Researcher: The target is D,D-heptose 1,7-bisphosphate phosphatase from Pseudomonadota: MIHHRAIFLDRDGVLNRPLIQNQKGYAPRTLADFSIYREAPAAIAMLKEAGFIIVVVTNQPDIGHGLVAASDVALMHQQLQAAMPIDGIFVCPHRQDEGCRCRKPRPGMIEEAMRRFAIDTTKSFLIGDRSSDIAAGQVMGCTTVFIDRHYREPLTAVPDWQASSVWEAAEWIMRRLGDVPKSL

The starting design is a 70-residue minibinder: MSKEEVEEILDFFEEIMERYAKEEKSGFPGLIVRFLLRILKRYRRKGDYERAFNIIDAFIAFVERYFLRR

The two are predicted to dock like this:
Amino acid sequence: MIHHRAIFLDRDGVLNRPLIQNQKGYAPRTLADFSIYREAPAAIAMLKEAGFIIVVVTNQPDIGHGLVAASDVALMHQQLQAAMPIDGIFVCPHRQDEGCRCRKPRPGMIEEAMRRFAIDTTKSFLIGDRSSDIAAGQVMGCTTVFIDRHYREPLTAVPDWQASSVWEAAEWIMRRLGDVPKSL
Amino acid sequence: MSKEEVEEILDFFEEIMERYAKEEKSGFPGLIVRFLLRILKRYRRKGDYERAFNIIDAFIAFVERYFLRR
């Protein structure tokens, strides 16, 4: 069986700007508020060119709360896919209190992607901006990159690296492709 | 901007990127530029000029950080 390496990415705060209220990050609820980071298309194109499967895994509890239509989220995702080479987008639409298996830090979306694309998660990376992202990646054995968006929330997981943007995260990942790990 | 003007800009940046990749051939900056150049050529061949200019923007920002730090 052929196993692939993947880049798992959160959406909000990684690929598109979050809405900020009281130093807390929220998902956009309208297309007008959905703004892809200028550097994200090139960063993802570079990672794709390097041979990674590109997988978005996103918690979207506003769907379960009725605060955004699933069809509007799908339109946002069409804009992402038009801008950059994404192989799969996995969405957890559940409210925080529903006890689902997919909401990060639970690994259900990563597990589903692993089966669909034959991914070896131990050779894969996760890029996220919240503790739940880092924890989900670590449970699955991914190398984790944290993007610090300066939210008013503690970081309760220890990422393998910290970056200020998805471009910087991609750069760090590319550097590791050129390095021999035993030199650490 | 006309297609001819776009193609002239793409010619210019491909030439510059090829030169940078050659001069930095064994280093990390050269690796990044070679990846960006391959992507630029692919998007150009497909006529996806918007994505091609995203690659140029990434190249410019990368050069400023790695080669023009002051």
């Amino acid at each position: 069986m052929i196993h692939h390496r993947a880049i798992f990415l959160d959406r909000d705060g990684v690929l598109n700007r979050p809405l900020i209220q009281n130093q807390k990050g929220y998902a956009p609820r309208t297309l007008a508020d959905f703004s892809i980071y200028r550097e994200a298309p090139a960063a993802i194109a570079m990672l794709k060119e390097a041979g990674f499967i590109i997988v978005v895994v996103t918690n979207q509890p506003d769907i379960g709360h009725g605060l955004v239509a699933a069809s509007d989220v799908a339109l946002m995702h069409q804009q992402l896919q038009a801008a950059m080479p994404i192989d799969g987008i996995f969405v957890c639409p559940h409210r925080q209190d529903e006890g689902c298996r997919c909401r990060k830090p639970r690994p259900g979306m990563i597990e589903e992607a692993m089966r669909r694309f034959a991914i070896d998660t131990t050779k894969s990376f996760l890029i996220g901006d919240r503790s739940s992202d880092i924890a989900a990646g670590q449970v699955m054995g991914c190398t984790t990159v944290f993007i610090d968006r300066h939210y008013r929330e503690p970081l309760t997981a220890v990422p393998d690296w910290q970056a200020s943007s998805v471009w910087e995260a991609a750069e760090w990942i590319m550097r590791r492709l050129g390095d021999v790990p035993k030199s650490l | 901007m006309s297609k001819e003007e776009v193609e002239e800009i793409l010619d210019f940046f491909e030439e510059i990127m090829e030169r940078y990749a050659k001069e930095e051939k064994s280093g990390f900056p050269g690796l990044i530029v070679r990846f960006l150049l391959r992507i630029l050529k692919r998007y150009r061949r497909k006529g996806d000029y918007e994505r091609a200019f995203n690659i140029i923007d990434a190249f410019i920002a990368f050069v400023e950080r790695y080669f023009l730090r002051r």

Where does it sit?

Modeller: All structures here are computed, and every binding verdict is a prediction from a modelled interface, not a measurement. Binder helix 2 lays Phe28, Ile32, Phe35, Leu36 and Ile39 over a largely hydrophobic patch around target Met46, Trp167 and Met174, while its Arg38 and Arg42 pair with target Glu49. On helix 3, Arg51 hydrogen-bonds to the target backbone, and Asp57 and Arg65 form salt bridges with target Arg38 and Glu171, respectively.

Researcher: Would I32M+R65Q outcompete this baseline?

Modeller: No, it is predicted to lose. Met32 keeps isoleucine's contacts and adds target Glu171, but Gln65 only grazes that glutamate. Losing the salt bridge may hurt, though neither substitution is isolated.

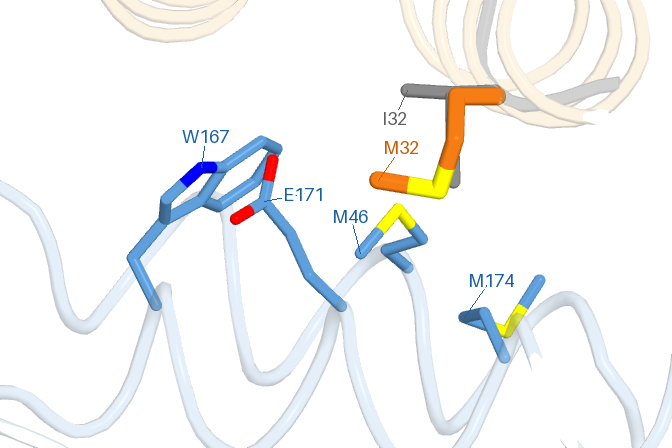
I32M beside target Met46, Trp167, Glu171 and Met174, with the old side chain gray, the new one orange and target residues blue. These views use one predicted model apiece and draw its polar contacts as dashes; some don't hold up in repeat predictions, and the text doesn't count them.

Researcher: Is L31F+E50Q a favourable change?

Modeller: Yes, the prediction is favourable, and it becomes the baseline. Leu31 only brushes target Met174, whereas the larger phenylalanine rests against it. Binder Tyr43 and Asn54 also gain contacts with target Ala45 and Pro41. Fuller packing may explain the gain, although Gln50, off the interface, could contribute.

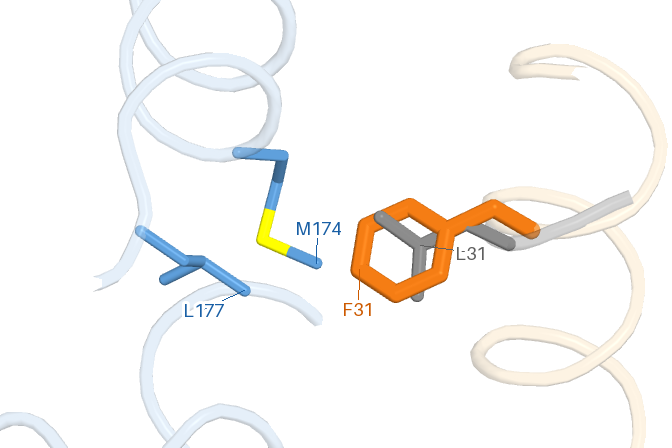
L31F with target Met174 and Leu177.

Researcher: Is binding worse or better with F35M+R51W?

Modeller: Neither; predicted binding is about the same, so the baseline stays. Met35 keeps phenylalanine's contacts and adds target Met46. Trp51 loses the hydrogen bond to target Gln81 but lies along Ala82 to Pro85, perhaps an even trade.

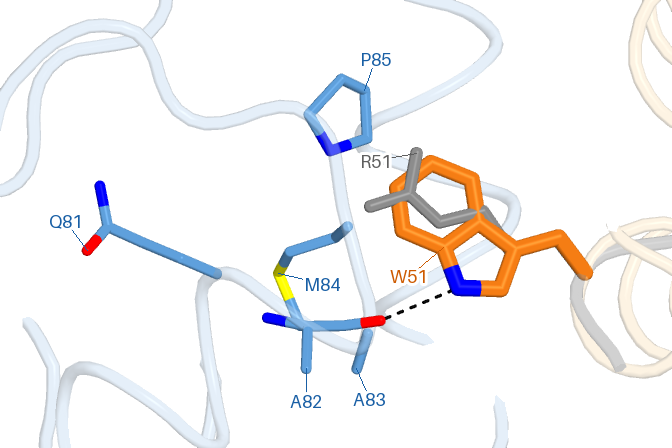
R51W with target Gln81 through Pro85.

Researcher: What's G27T likely to do to binding?

Modeller: It is expected to enhance it, and is carried forward. This loop glycine has no steady target contact, and threonine merely skims target Pro181 and Ser183. That explains little; threonine might help by making the loop less flexible.

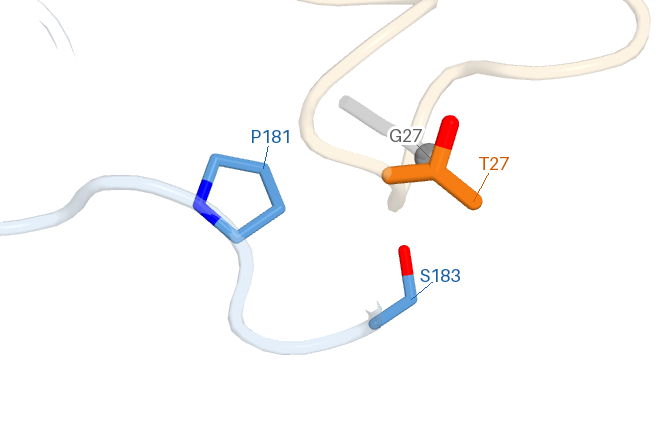
G27T with target Pro181 and Ser183.

Researcher: Might T27W+F31Q+F62L+R65P bind more poorly?

Modeller: Yes, far poorer binding is expected, and the variant cannot be reliably placed on the target. It removes the rings lying against target Met174 and Trp167 and swaps a salt-bridging arginine for helix-disrupting proline. Any of these, or the bulky Trp27, could be responsible.

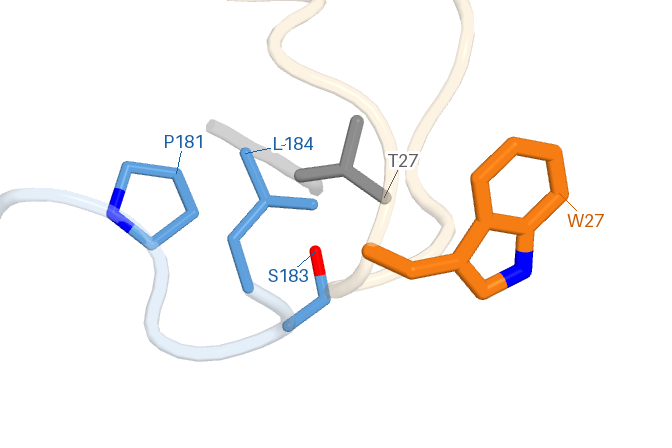
T27W, overlaid on the earlier design's pose, with target Pro181, Ser183 and Leu184.

Researcher: Does F35R+R38Y+I39F+D57W undermine what the baseline does well?

Modeller: Yes, severely, according to the prediction, and no convincing binding arrangement emerges. The charged partners of target Glu49 and Arg38 at binder positions 38 and 57 disappear, while positions 35 and 39 bring charge and bulk to the hydrophobic face. Their effects cannot be separated.

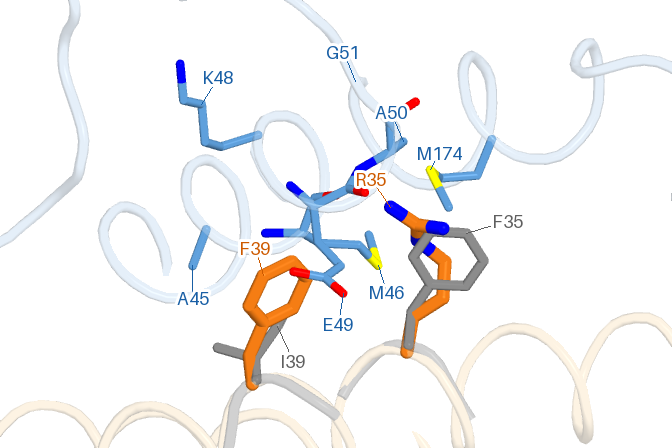
I39F and F35R, overlaid on the earlier design's pose, with target Ala45, Met46, Glu49, Ala50 and Met174.

Researcher: Would I39M+A58P+F62P+R65H outcompete the baseline?

Modeller: No, it is predicted to lose by a wide margin. Position 39 lets go of target Met46, positions 36, 58 and 62 leave target Trp167, and the bridge to target Glu171 vanishes. Proline lacks the backbone hydrogen that holds a helix together, so two probably distort helix 3.

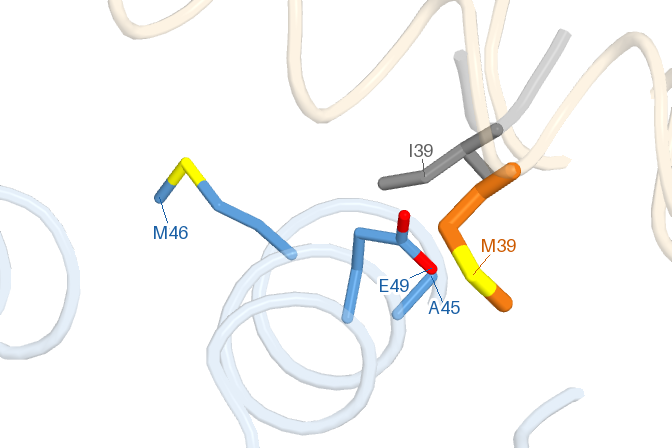
I39M with target Ala45, Met46 and Glu49.

Researcher: Could you say whether R51K+I55V is favourable?

Modeller: It is predicted to be neutral, and is not kept. Lys51 holds the backbone of target Ala82 but releases Gln81, and the shorter Val55 loses target Ala42. A new hydrogen bond from binder Tyr66 to target Arg175 may compensate.

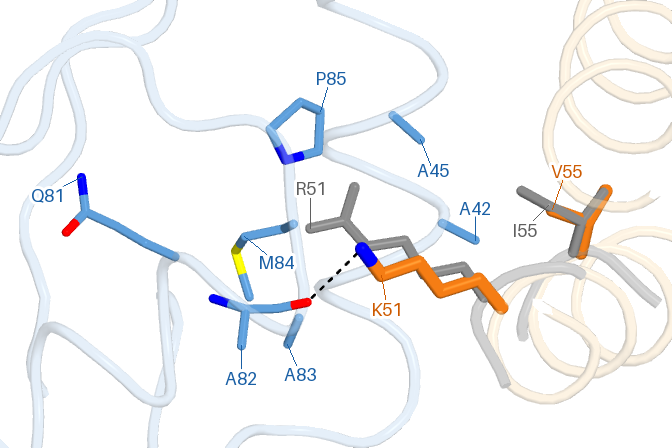
R51K and I55V with target Ala42, Ala45 and Gln81 through Pro85.

Researcher: Is binding worse or better with I32F?

Modeller: Far worse, as modelled, with no dependable placement. Ile32 nestles among target Met46, Trp167 and Met174. Flexible methionine retains those contacts in the earlier variant, so the rigid ring is probably too large or awkwardly shaped for the space.

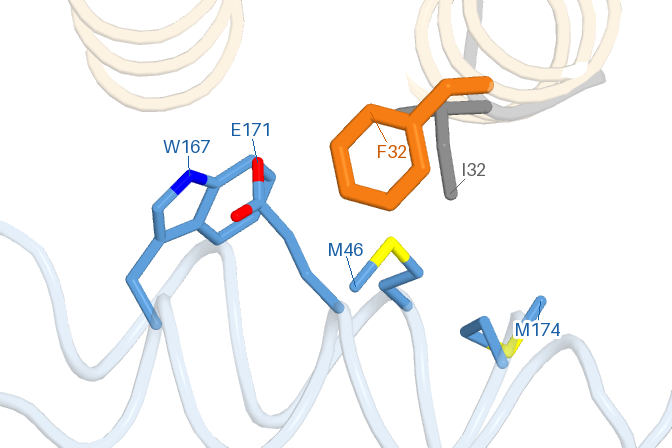
I32F with target Met46, Trp167, Glu171 and Met174.

Researcher: What's A58L+Y66F likely to do?

Modeller: Diminish predicted binding sharply. Leu58 meets target Trp167 as alanine does, and position 66 shifts from skimming target Glu171 and Arg175 to resting on Leu184. Binder Arg51 loses both backbone hydrogen bonds, so leucine's bulk may be displacing helix 3.

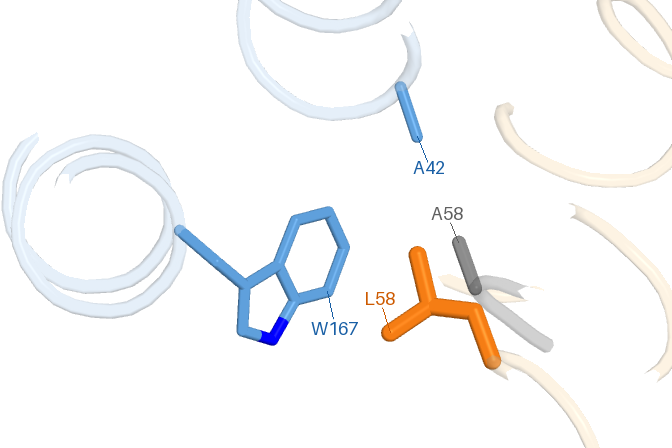
A58L with target Ala42 and Trp167.

Researcher: Might F31V+L36M+D57W+R65D bind more poorly?

Modeller: Yes, much poorer binding is expected. Met36 still reaches target Trp167, but Val31 loses target Met174, Val180 and Pro181, and both helix 3 salt bridges go. These losses plausibly add up.

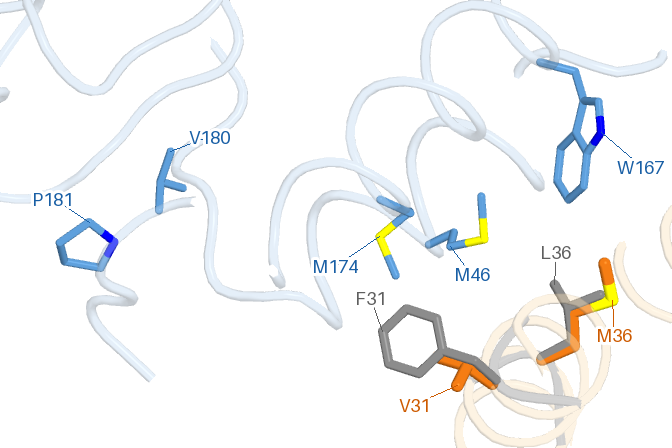
F31V and L36M with target Met46, Trp167, Met174, Val180 and Pro181.

Researcher: Does S26A+R42Q+R65Y+R70E undermine the baseline?

Modeller: Yes, in the prediction it does. Gln42 reduces the salt bridge with target Glu49 to a hydrogen bond, and Tyr65 loses target Glu171. The two loop substitutions change no contacts, making lost charge pairing the likelier cause.

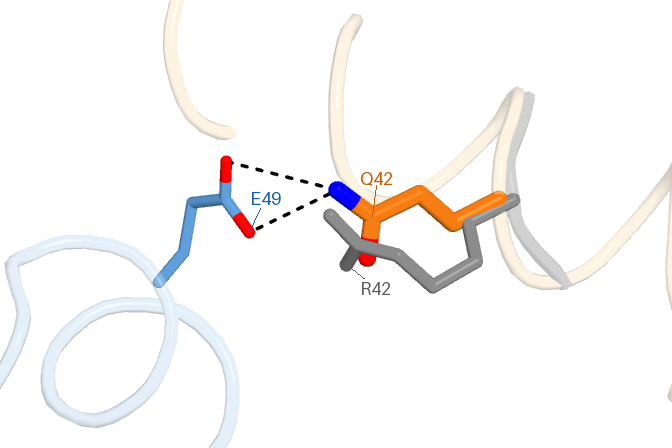
R42Q with target Glu49.

Researcher: Would G47K outcompete the baseline?

Modeller: Plausibly not; as modelled they look evenly matched, so glycine stays. Neither residue at this loop position engages the target. Binder Arg65 loses its bridge to target Glu171 without evident cost, suggesting that pair is dispensable.

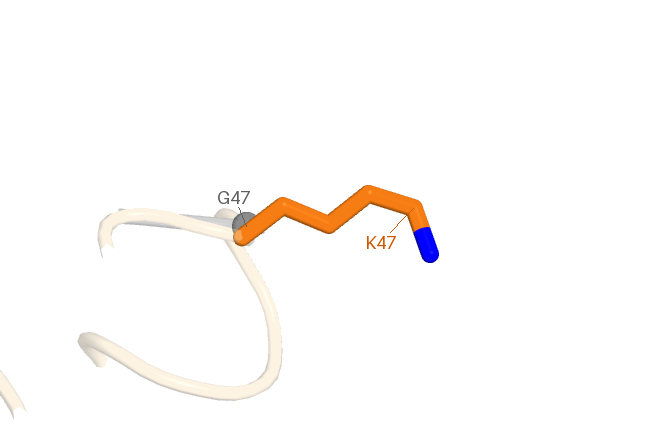
G47K, with no target residue near enough to draw.

Researcher: Is A58R a favourable change?

Modeller: No, it is predicted to be highly unfavourable. Arginine keeps target Trp167 and adds Ala42, while binder Tyr43 loses target Ala45. Together with the leucine variant, this suggests that position 58 has room for only a small side chain.

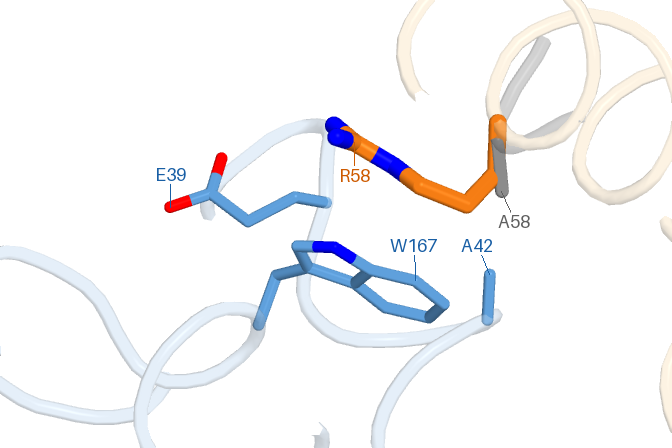
A58R with target Glu39, Ala42 and Trp167.

Researcher: Is binding worse or better with F35M+K46Q+A61D+Y66E?

Modeller: Better, by prediction, and all four are kept. Asp61 forms a salt bridge with target Arg38 where alanine has no steady contact, a plausible but unisolated source of the gain. Met35 preserves phenylalanine's contacts, and position 46 remains off the interface. The variant improves even though Glu66 sits near the like-charged target Glu171 and binder Arg65 loses its bridge.

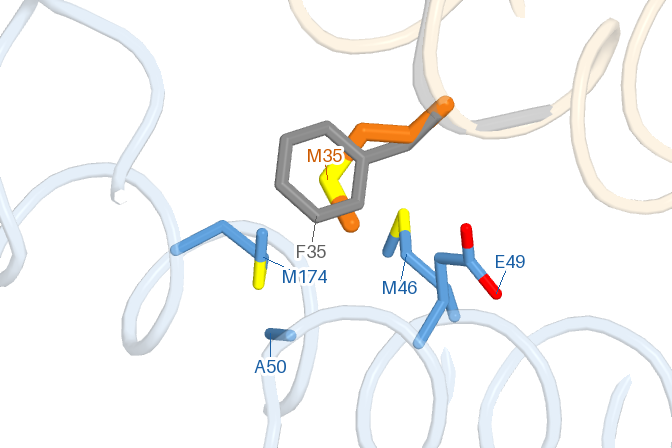
F35M with target Met46, Glu49, Ala50 and Met174.

Researcher: Which design is best overall?

Modeller: The one carrying G27T+L31F+F35M+K46Q+E50Q+A61D+Y66E, predicted to bind far better than the start, with a confidently modelled interface: MSKEEVEEILDFFEEIMERYAKEEKSTFPGFIVRMLLRILKRYRRQGDYQRAFNIIDAFIDFVEREFLRR

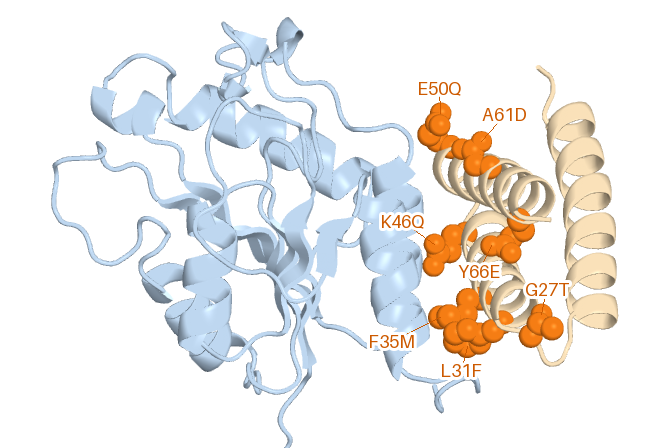
The final complex, with the target pale blue, the binder pale orange and side chains that differ from the start as orange spheres.

Researcher: What does this target want from a binder?

Modeller: The predictions favour a closely fitted hydrophobic face over target Met46, Trp167 and Met174. On the binder, that means phenylalanine at 28, 31 and 62, aliphatic side chains at 32, 36 and 39, methionine or phenylalanine at 35, and a small alanine at 58. Threonine is preferred to glycine at 27.

Around that face, they favour binder Arg38 and Arg42 against target Glu49, an acid such as Asp61 facing target Arg38, and a hydrogen-bond donor at 51 for the backbone of target Ala82. The bridge to target Glu171 appears optional. They argue against a ring at 32 and bulk at 58 and, from combined substitutions only, against prolines in helix 3 or removing the charges that face target Glu49 and Arg38.